# Designing a minibinder for ATP synthase subunit delta

The target is ATP synthase subunit delta from Ehrlichia ruminantium.

Target sequence: MTQYRGGYVTSCYAQALFNASVSKLNDICKGIKFIFNLSENGNNQFLSFLANPTANLKDKISVIELITNHIDTTLSRFILVVVTNNRGNMLLQIFNTFLEYVRKHNKEVSISVTSCSKLTTQEKQGICNALLEKYGKVVSITNTVDPSILGGFIIRVGFDIIDVSLNSYLQSLQELSKIAVRSMVNSKV

Starting binder: SIHLSPTKRSQLRILFIVANLLDGKGPVSEEEFERYMANEKNVEIALKFLKEGRPEGLFEAMDAAN

Co-folded model of the target and the binder:
């Protein structure tokens, strides 16, 4: 199926860009962000033009040249290769796959923290340090204040929830109490 | 009026988007783009910038010509 082969081809291009740019991943990411800003501000006209099969290669090259001085040379050459191979329609997928490889390489995560009061800088740093070994470097924290949490934190990282709130602790004590009562009742016969 | 193929018009639209982003301005609407392109001096200047592949100074050049 064409879509299945497209997934393999996308990964090959993303890996090639990653391998060619390991020493300067940040510069490549900045260039990709610049291209995403063009798409956001122009109804995706830049990438759609490079994907358009009716536009000839010469016209696509002249559009790529408009951004060449504003992104890293490795990225501009890469875009030219992809477009020259008639794969401009895959650039968005390739860039997203590349960014995923960069995040895995950097072990970077974004987290959401719910707390009873606004997190201090020291509390933010402590949470980041605690997550570093298992989850990686925290690059973004969204703090939501919920006074109904009696104390502690509820941390969301990916699909994991780390609940160290006082509410969770009290609920755990409540469940243990129920189990003890049931054990006493059941042991009488 | 100047003859612009659909492809050339698309390239000029992208030139405007890049130039506007570099100037730190918000998006150029389709209506604003059409107003610029209604002036033949602006079309000639934009085609020159497109041919040179350099978006820098596009709006300054068009302002200076008018």
């Amino acid at each position: 199926m064409t879509q299945y082969r497209g997934g393999y081809v996308t990964s090959c291009y993303a890996q090639a860009l990653f391998n060619a740019s390991v020493s300067k991943l940040n510069d490549i990411c900045k260039g990709i962000k610049f291209i995403f800003n063009l798409s956001e501000n122009g109804n995706n006209q830049f990438l759609s033009f490079l994907a358009n099969p009716t536009a000839n290669l010469k016209d696509k090259i002249s559009v790529i040249e408009l951004i060449t001085n504003h992104i890293d040379t490795t990225l501009s050459r890469f875009i030219l290769v992809v477009v020259t191979n008639n794969r401009g329609n895959m650039l968005l997928q390739i860039f997203n796959t590349f960014l995923e490889y960069v995040r895995k390489h950097n072990k970077e995560v974004s987290i959401s923290v719910t707390s009873c009061s606004k997190l201090t800088t020291q509390e933010k740093q402590g949470i980041c340090n605690a997550l570093l070994e298992k989850y990686g470097k925290v690059v973004s924290i969204t703090n939501t204040v919920d006074p109904s949490i009696l104390g502690g934190f509820i941390i969301r990282v990916g699909f994991d929830i780390i609940d160290v709130s006082l509410n969770s602790y009290l609920q755990s004590l409540q469940e243990l109490s129920k189990i003890a009562v049931r054990s006493m009742v059941n042991s009488k016969v | 009026s100047i003859h612009l193929s659909p492809t050339k018009r698309s390239q000029l639209r992208i030139l405007f988007i890049v130039a506007n982003l570099l100037d730190g301005k918000g998006p150029v609407s389709e209506e604003e783009f059409e107003r610029y392109m209604a002036n033949e001096k602006n079309v000639e200047i934009a085609l020159k910038f497109l041919k040179e592949g350099r978006p820098e100074g596009l709006f300054e050049a068009m302002d200076a010509a008018n």

None of these binders has been made or assayed; all structures and binding effects are predictions.

## Helix 1 and the following loop

Q: What does L15I/I17L, in the binder's helix 1, do?

A: Predicted binding is essentially unchanged, so the starting design remains the parent. Ile15 meets the target's Leu66 as leucine did, while Leu17 keeps target Gln45 and trades Gly42 for Leu38. Elsewhere, binder Arg13 gains a salt bridge to target Glu40.

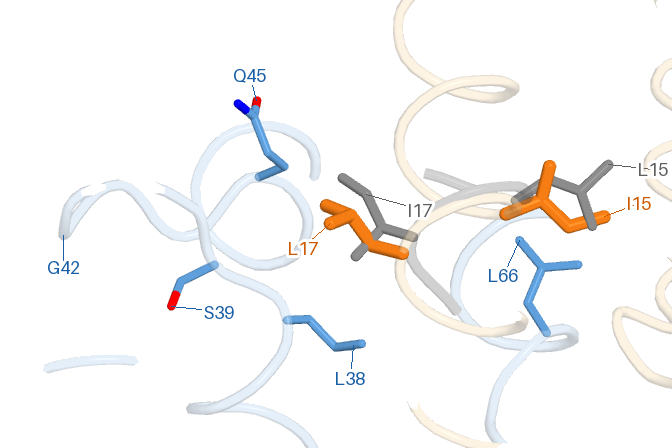
L15I/I17L near target Leu38, Gly42, Gln45 and Leu66, with old side chains gray, new ones orange and target residues blue. Throughout, dashed lines are the polar contacts of just the one model drawn; the text counts only contacts that most of the models share.

Q: How does V18A, in the same helix, fare?

A: The predicted effect is positive, and this candidate becomes the parent. Valine lay against the target's Leu38 and Ile67, whereas alanine only grazes Leu38. The Arg13 salt bridge appears again, but it brought no net gain before, so the contacts leave the improvement unexplained.

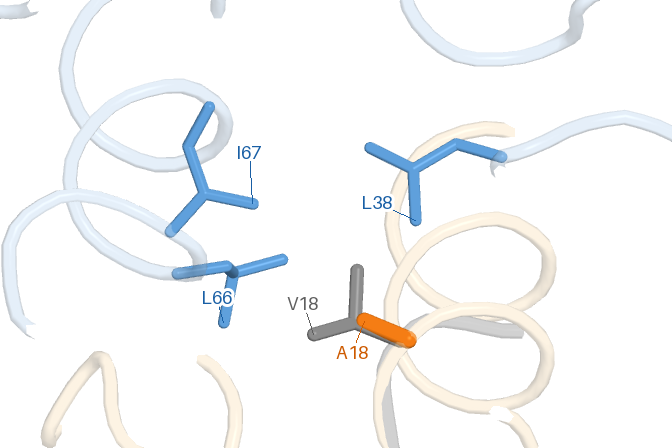
V18A beside target Leu38, Leu66 and Ile67.

Q: What follows from R13Q/L15M, also in helix 1?

A: The modelled interface deteriorates sharply, and the parent stays. Met15 still meets the target's Leu66, but neutral Gln13 gives up the salt bridge to Glu40 and rests against Gln45, which binder Ile17 no longer touches. These losses may contribute, though neither mutation is tested alone.

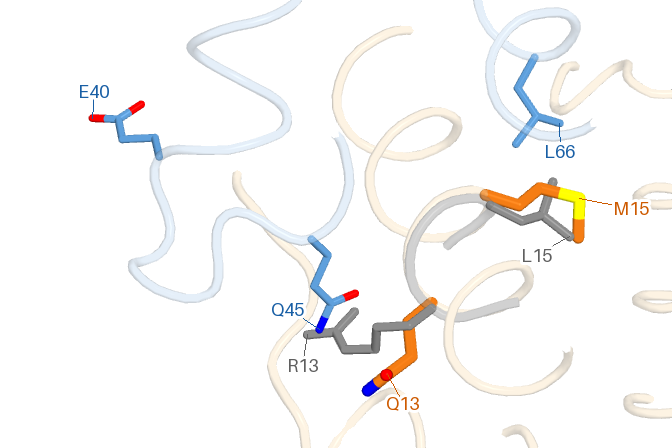
R13Q/L15M with target Glu40, Gln45 and Leu66.

Q: What about L21Q/V28F, in helix 1 and the loop after it?

A: This candidate is expected to be a stronger binder and becomes the parent. Gln21 keeps leucine's contacts with the target's Phe34, Asn37 and Leu38, adding hydrogen bonds to the backbone of Phe34 and Leu38. Val28 only brushed target Glu40, while Phe28 forms a backbone-to-backbone hydrogen bond with Asn41. Either mutation could be responsible, and the gain comes despite losing the Arg13 salt bridge.

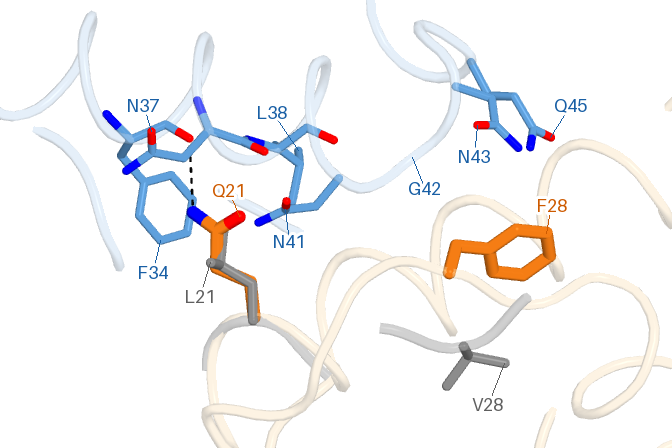
L21Q/V28F near target Phe34, Asn37, Leu38 and Asn41.

Q: What happens with S10Q/A18V, which returns valine to helix 1?

A: The pair is predicted to improve binding and is carried forward. Gln10 keeps serine's contact with the target's Phe49 and, being longer, reaches Gln45 with a hydrogen bond. Val18 again lies against target Leu38 and Ile67. Since removing this valine helped earlier, its value may depend on its neighbors, or Gln10 may supply the gain.

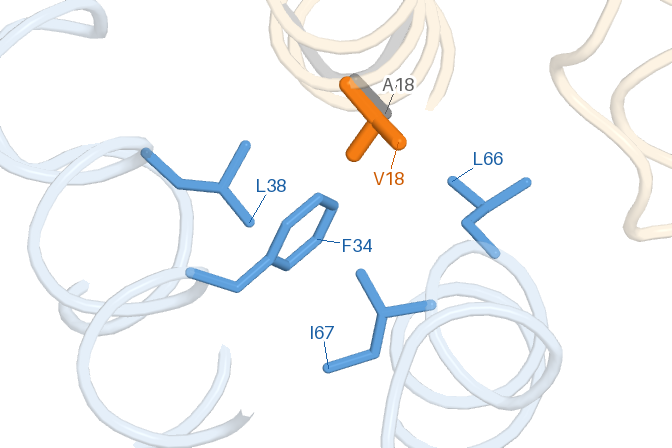
A18V among target Phe34, Leu38, Leu66 and Ile67.

## Polar contacts and the loop after helix 3

Q: How does Q10Y/G53E, in helix 1 and the loop after helix 3, compare?

A: The predicted effect is negative, so both mutations are dropped. Tyr10 retains contact with the target's Phe49 and hydrogen-bonds to the backbone of Gln45. Gly53 hardly met the target, but Glu53 puts a negative charge beside its Glu65. Repulsion is a plausible cause, and binder Leu50 also loses target Leu66.

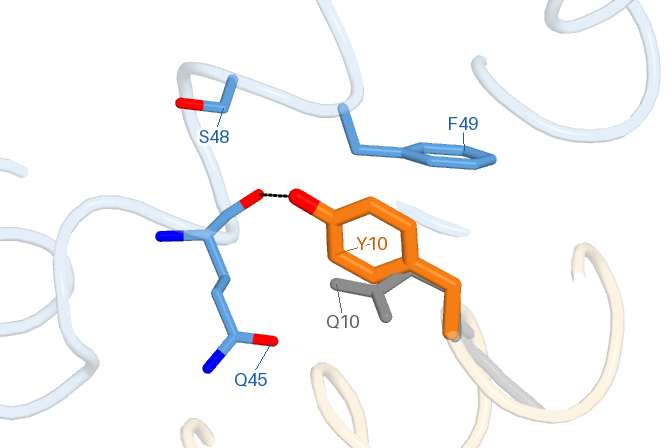
Q10Y beside target Gln45, Ser48 and Phe49.

Q: What is the effect of Q11H/Q21E, toward opposite ends of helix 1?

A: A much weaker binder is expected, and the parent is kept. The candidate cannot be placed reliably, so its contacts are unknown. In the parent, Gln11 hydrogen-bonds to the target's Asp59 and Ser62, and Gln21 to the backbone of Phe34 and Leu38. Histidine may lack the right geometry, and charged glutamate cannot donate a side-chain hydrogen bond to a backbone carbonyl.

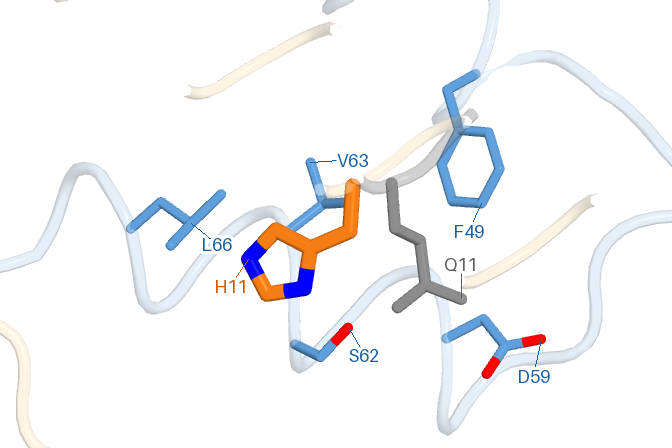
Q11H, laid onto the parent's pose, near target Phe49, Asp59, Ser62 and Val63.

Q: And P55D/E56Y, in the loop after helix 3?

A: This pair is predicted to impair binding and is set aside. Pro55 rested against the target's Leu66, and Glu56 hydrogen-bonded to His70. Asp55 now bonds to His70 instead, while Tyr56 finds no lasting partner. The replacement bond apparently fails to offset the lost nonpolar contacts, including that of binder Val18 with target Ile67.

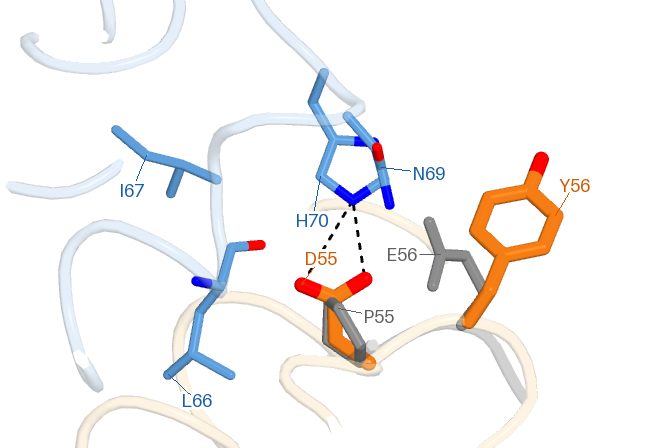
P55D/E56Y near target Leu66, Ile67, Asn69 and His70.

## The nonpolar face of helix 1

Q: Does L22I, late in helix 1, matter?

A: The modelled interface holds about level, and the parent stays. Leucine touched the target's Phe34 and His70, while isoleucine keeps only His70. The contact with Phe34 from this position therefore seems dispensable.

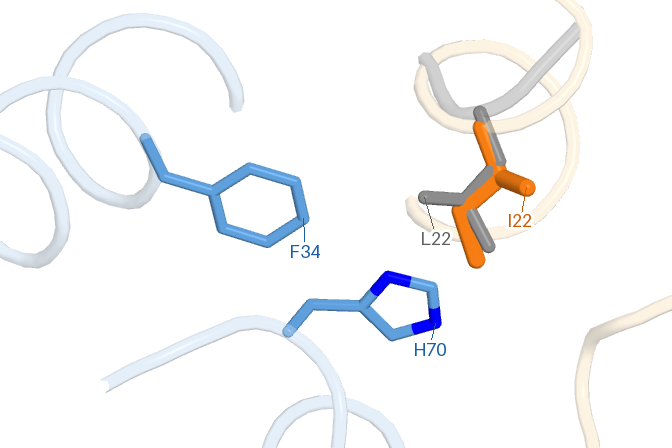
L22I with target Phe34 and His70.

Q: What does I14L/E56Q do?

A: The candidate is expected to bind more weakly and is discarded. Leu14 meets the same target residues as isoleucine: Gln45, Phe46, Phe49 and Val63. Gln56, however, loses glutamate's hydrogen bond to target His70 and scarcely reaches it. That loss is a likely contributor, although leucine's different branching could also matter.

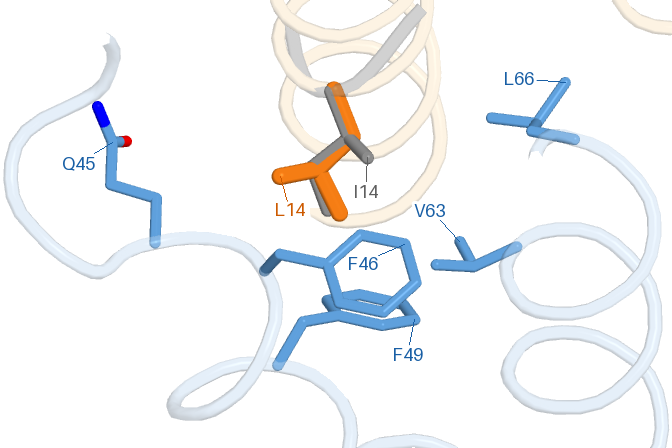
I14L among target Gln45, Phe46, Phe49 and Val63.

Q: How does V18L fare on its own?

A: The modelled interface deteriorates, so valine stays. Leucine adds the target's Phe34 and Leu66 to valine's partners, Leu38 and Ile67. Meanwhile, binder Gln21 loses its packing against Phe34, and binder Gln11 its bond to Ser62. The larger side chain may crowd the site: touching more residues need not mean fitting better.

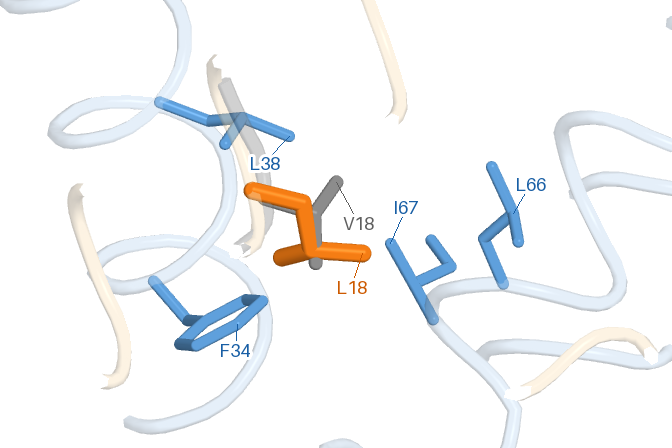
V18L among target Phe34, Leu38, Leu66 and Ile67.

Q: What comes of I14A/P55N?

A: The predicted effect is strongly negative, and the parent is retained. No dependable bound arrangement emerges. Alanine is probably too small to fill Ile14's place among the target's Phe46, Phe49 and Val63, and polar asparagine may replace Pro55 poorly against Leu66. Their shares cannot be separated.

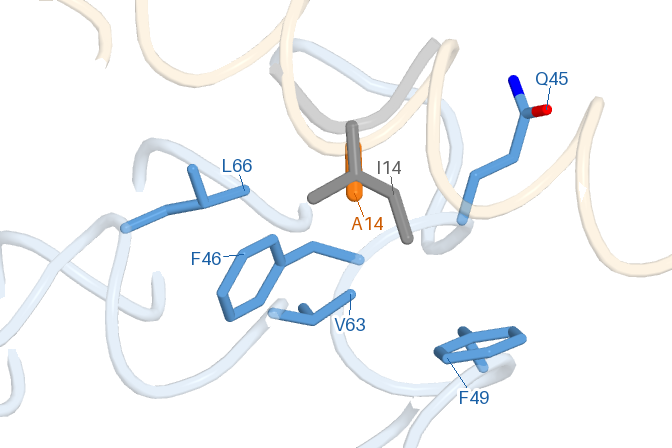
I14A near target Gln45, Phe46, Phe49 and Val63.

Q: What about V18I/E56D?

A: These mutations are predicted to impair binding severely, and neither is kept. Ile18 adds the target's Leu66 to Leu38 and Ile67. Asp56 preserves glutamate's charge but is shorter, and loses the hydrogen bond to target His70. Crowding at 18 and insufficient reach at 56 may both contribute.

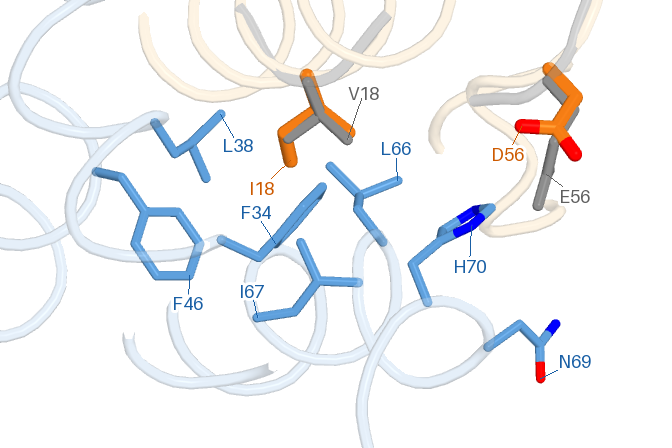
V18I/E56D near target Leu38, Leu66, Ile67 and His70.

## The edges of the interface

Q: What does Q10A, early in helix 1, change?

A: Predicted binding is about the same, and the parent keeps Gln10. Alanine still touches the target's Phe49 but cannot hydrogen-bond to Gln45. That bond thus seems to add little, which weakens it as an explanation for the gain from S10Q/A18V.

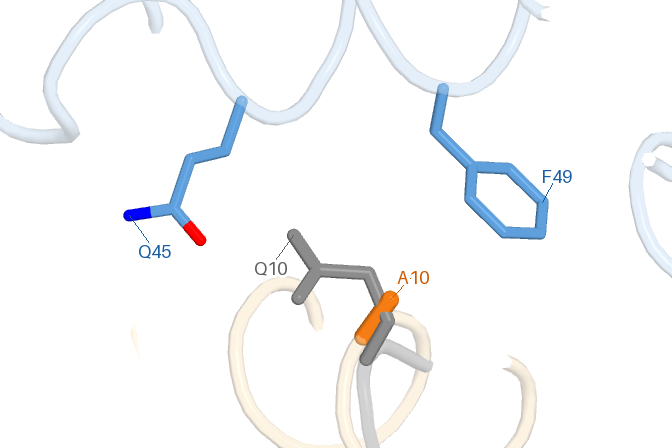
Q10A with target Gln45 and Phe49.

Q: How does R54H, in the loop after helix 3, compare?

A: The predicted effect is neutral, and the mutation is not adopted. Arginine and histidine both merely skim the target's Leu66, so this position probably contributes little directly.

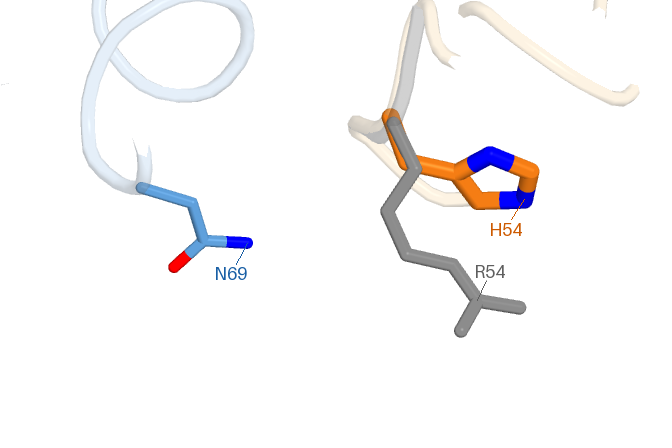
R54H near target Asn69.

Q: What happens with I17N/E56L?

A: The modelled interface deteriorates greatly, so the parent stands. Ile17 lay against the target's Leu38, Gly42 and Gln45, whereas polar Asn17 only brushes Leu38 and Gln45. Leu56 touches target His70 but cannot hydrogen-bond to it. Binder Gln21 and Phe28 also lose their bonds to the backbone of target Leu38 and Asn41, suggesting a wider loosening.

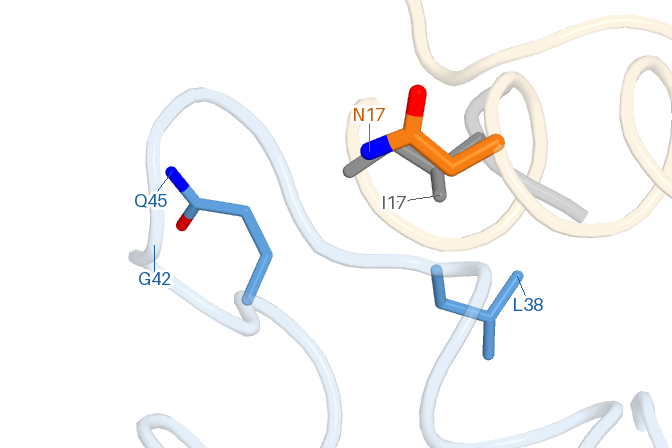
I17N beside target Leu38, Gly42 and Gln45.

Q: What is the effect of G53H, in the loop after helix 3?

A: The candidate is expected to bind about as well as the parent, which is kept. Histidine lies against the target's Ser62 and Glu65, where glycine made almost no contact, while binder Gln11 loses its bond to Ser62. Bulk seems tolerated here, consistent with charge having been the difficulty for Glu53.

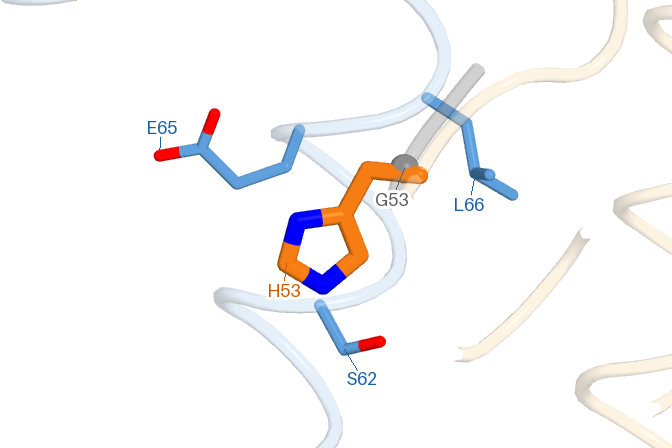
G53H near target Ser62, Glu65 and Leu66.

## The whole interface

The best design carries S10Q/L21Q/V28F. It is expected to be a much stronger binder than the starting design, and its interface is modelled with confidence.

Final binder: SIHLSPTKRQQLRILFIVANQLDGKGPFSEEEFERYMANEKNVEIALKFLKEGRPEGLFEAMDAAN

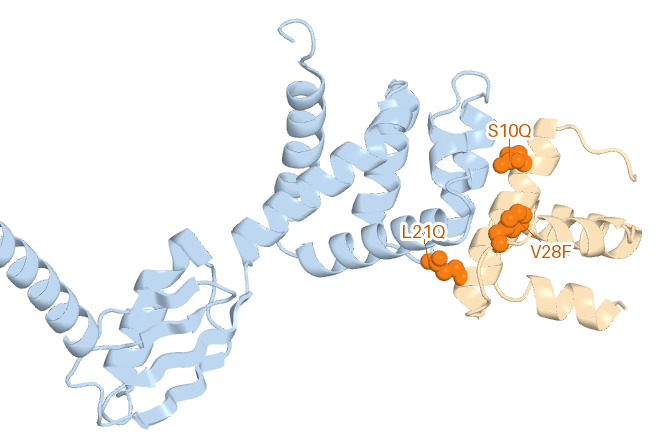
The final complex, with the target pale blue, the binder pale orange and side chains that differ from the start as orange spheres.

The predictions favor a nonpolar face on the binder's helix 1, with Ile14 against the target's Phe46, Phe49 and Val63, and Ile17 or leucine near Leu38. Position 18 suits a small side chain, valine or alanine, facing target Leu38. Binder Leu15, Leu50 and Pro55 cover target Leu66.

Around this core, the favored design uses well-placed hydrogen bonds. Binder Gln11 reaches target Asp59 and Ser62, Gln21 reaches the backbone of Phe34 and Leu38, and the Phe28 backbone pairs with Asn41. Glu56 reaches target His70, and every candidate replacing it is predicted to bind more weakly, though each carries another mutation. Binder positions 10, 22, 53 and 54 allow some variation.

The predictions argue against enlarging position 18. Less firmly, because the evidence comes from paired mutations, they disfavor shrinking Ile14, making position 17 or 55 polar, replacing Gln11 or Gln21, and putting a negative charge beside the target's Glu65.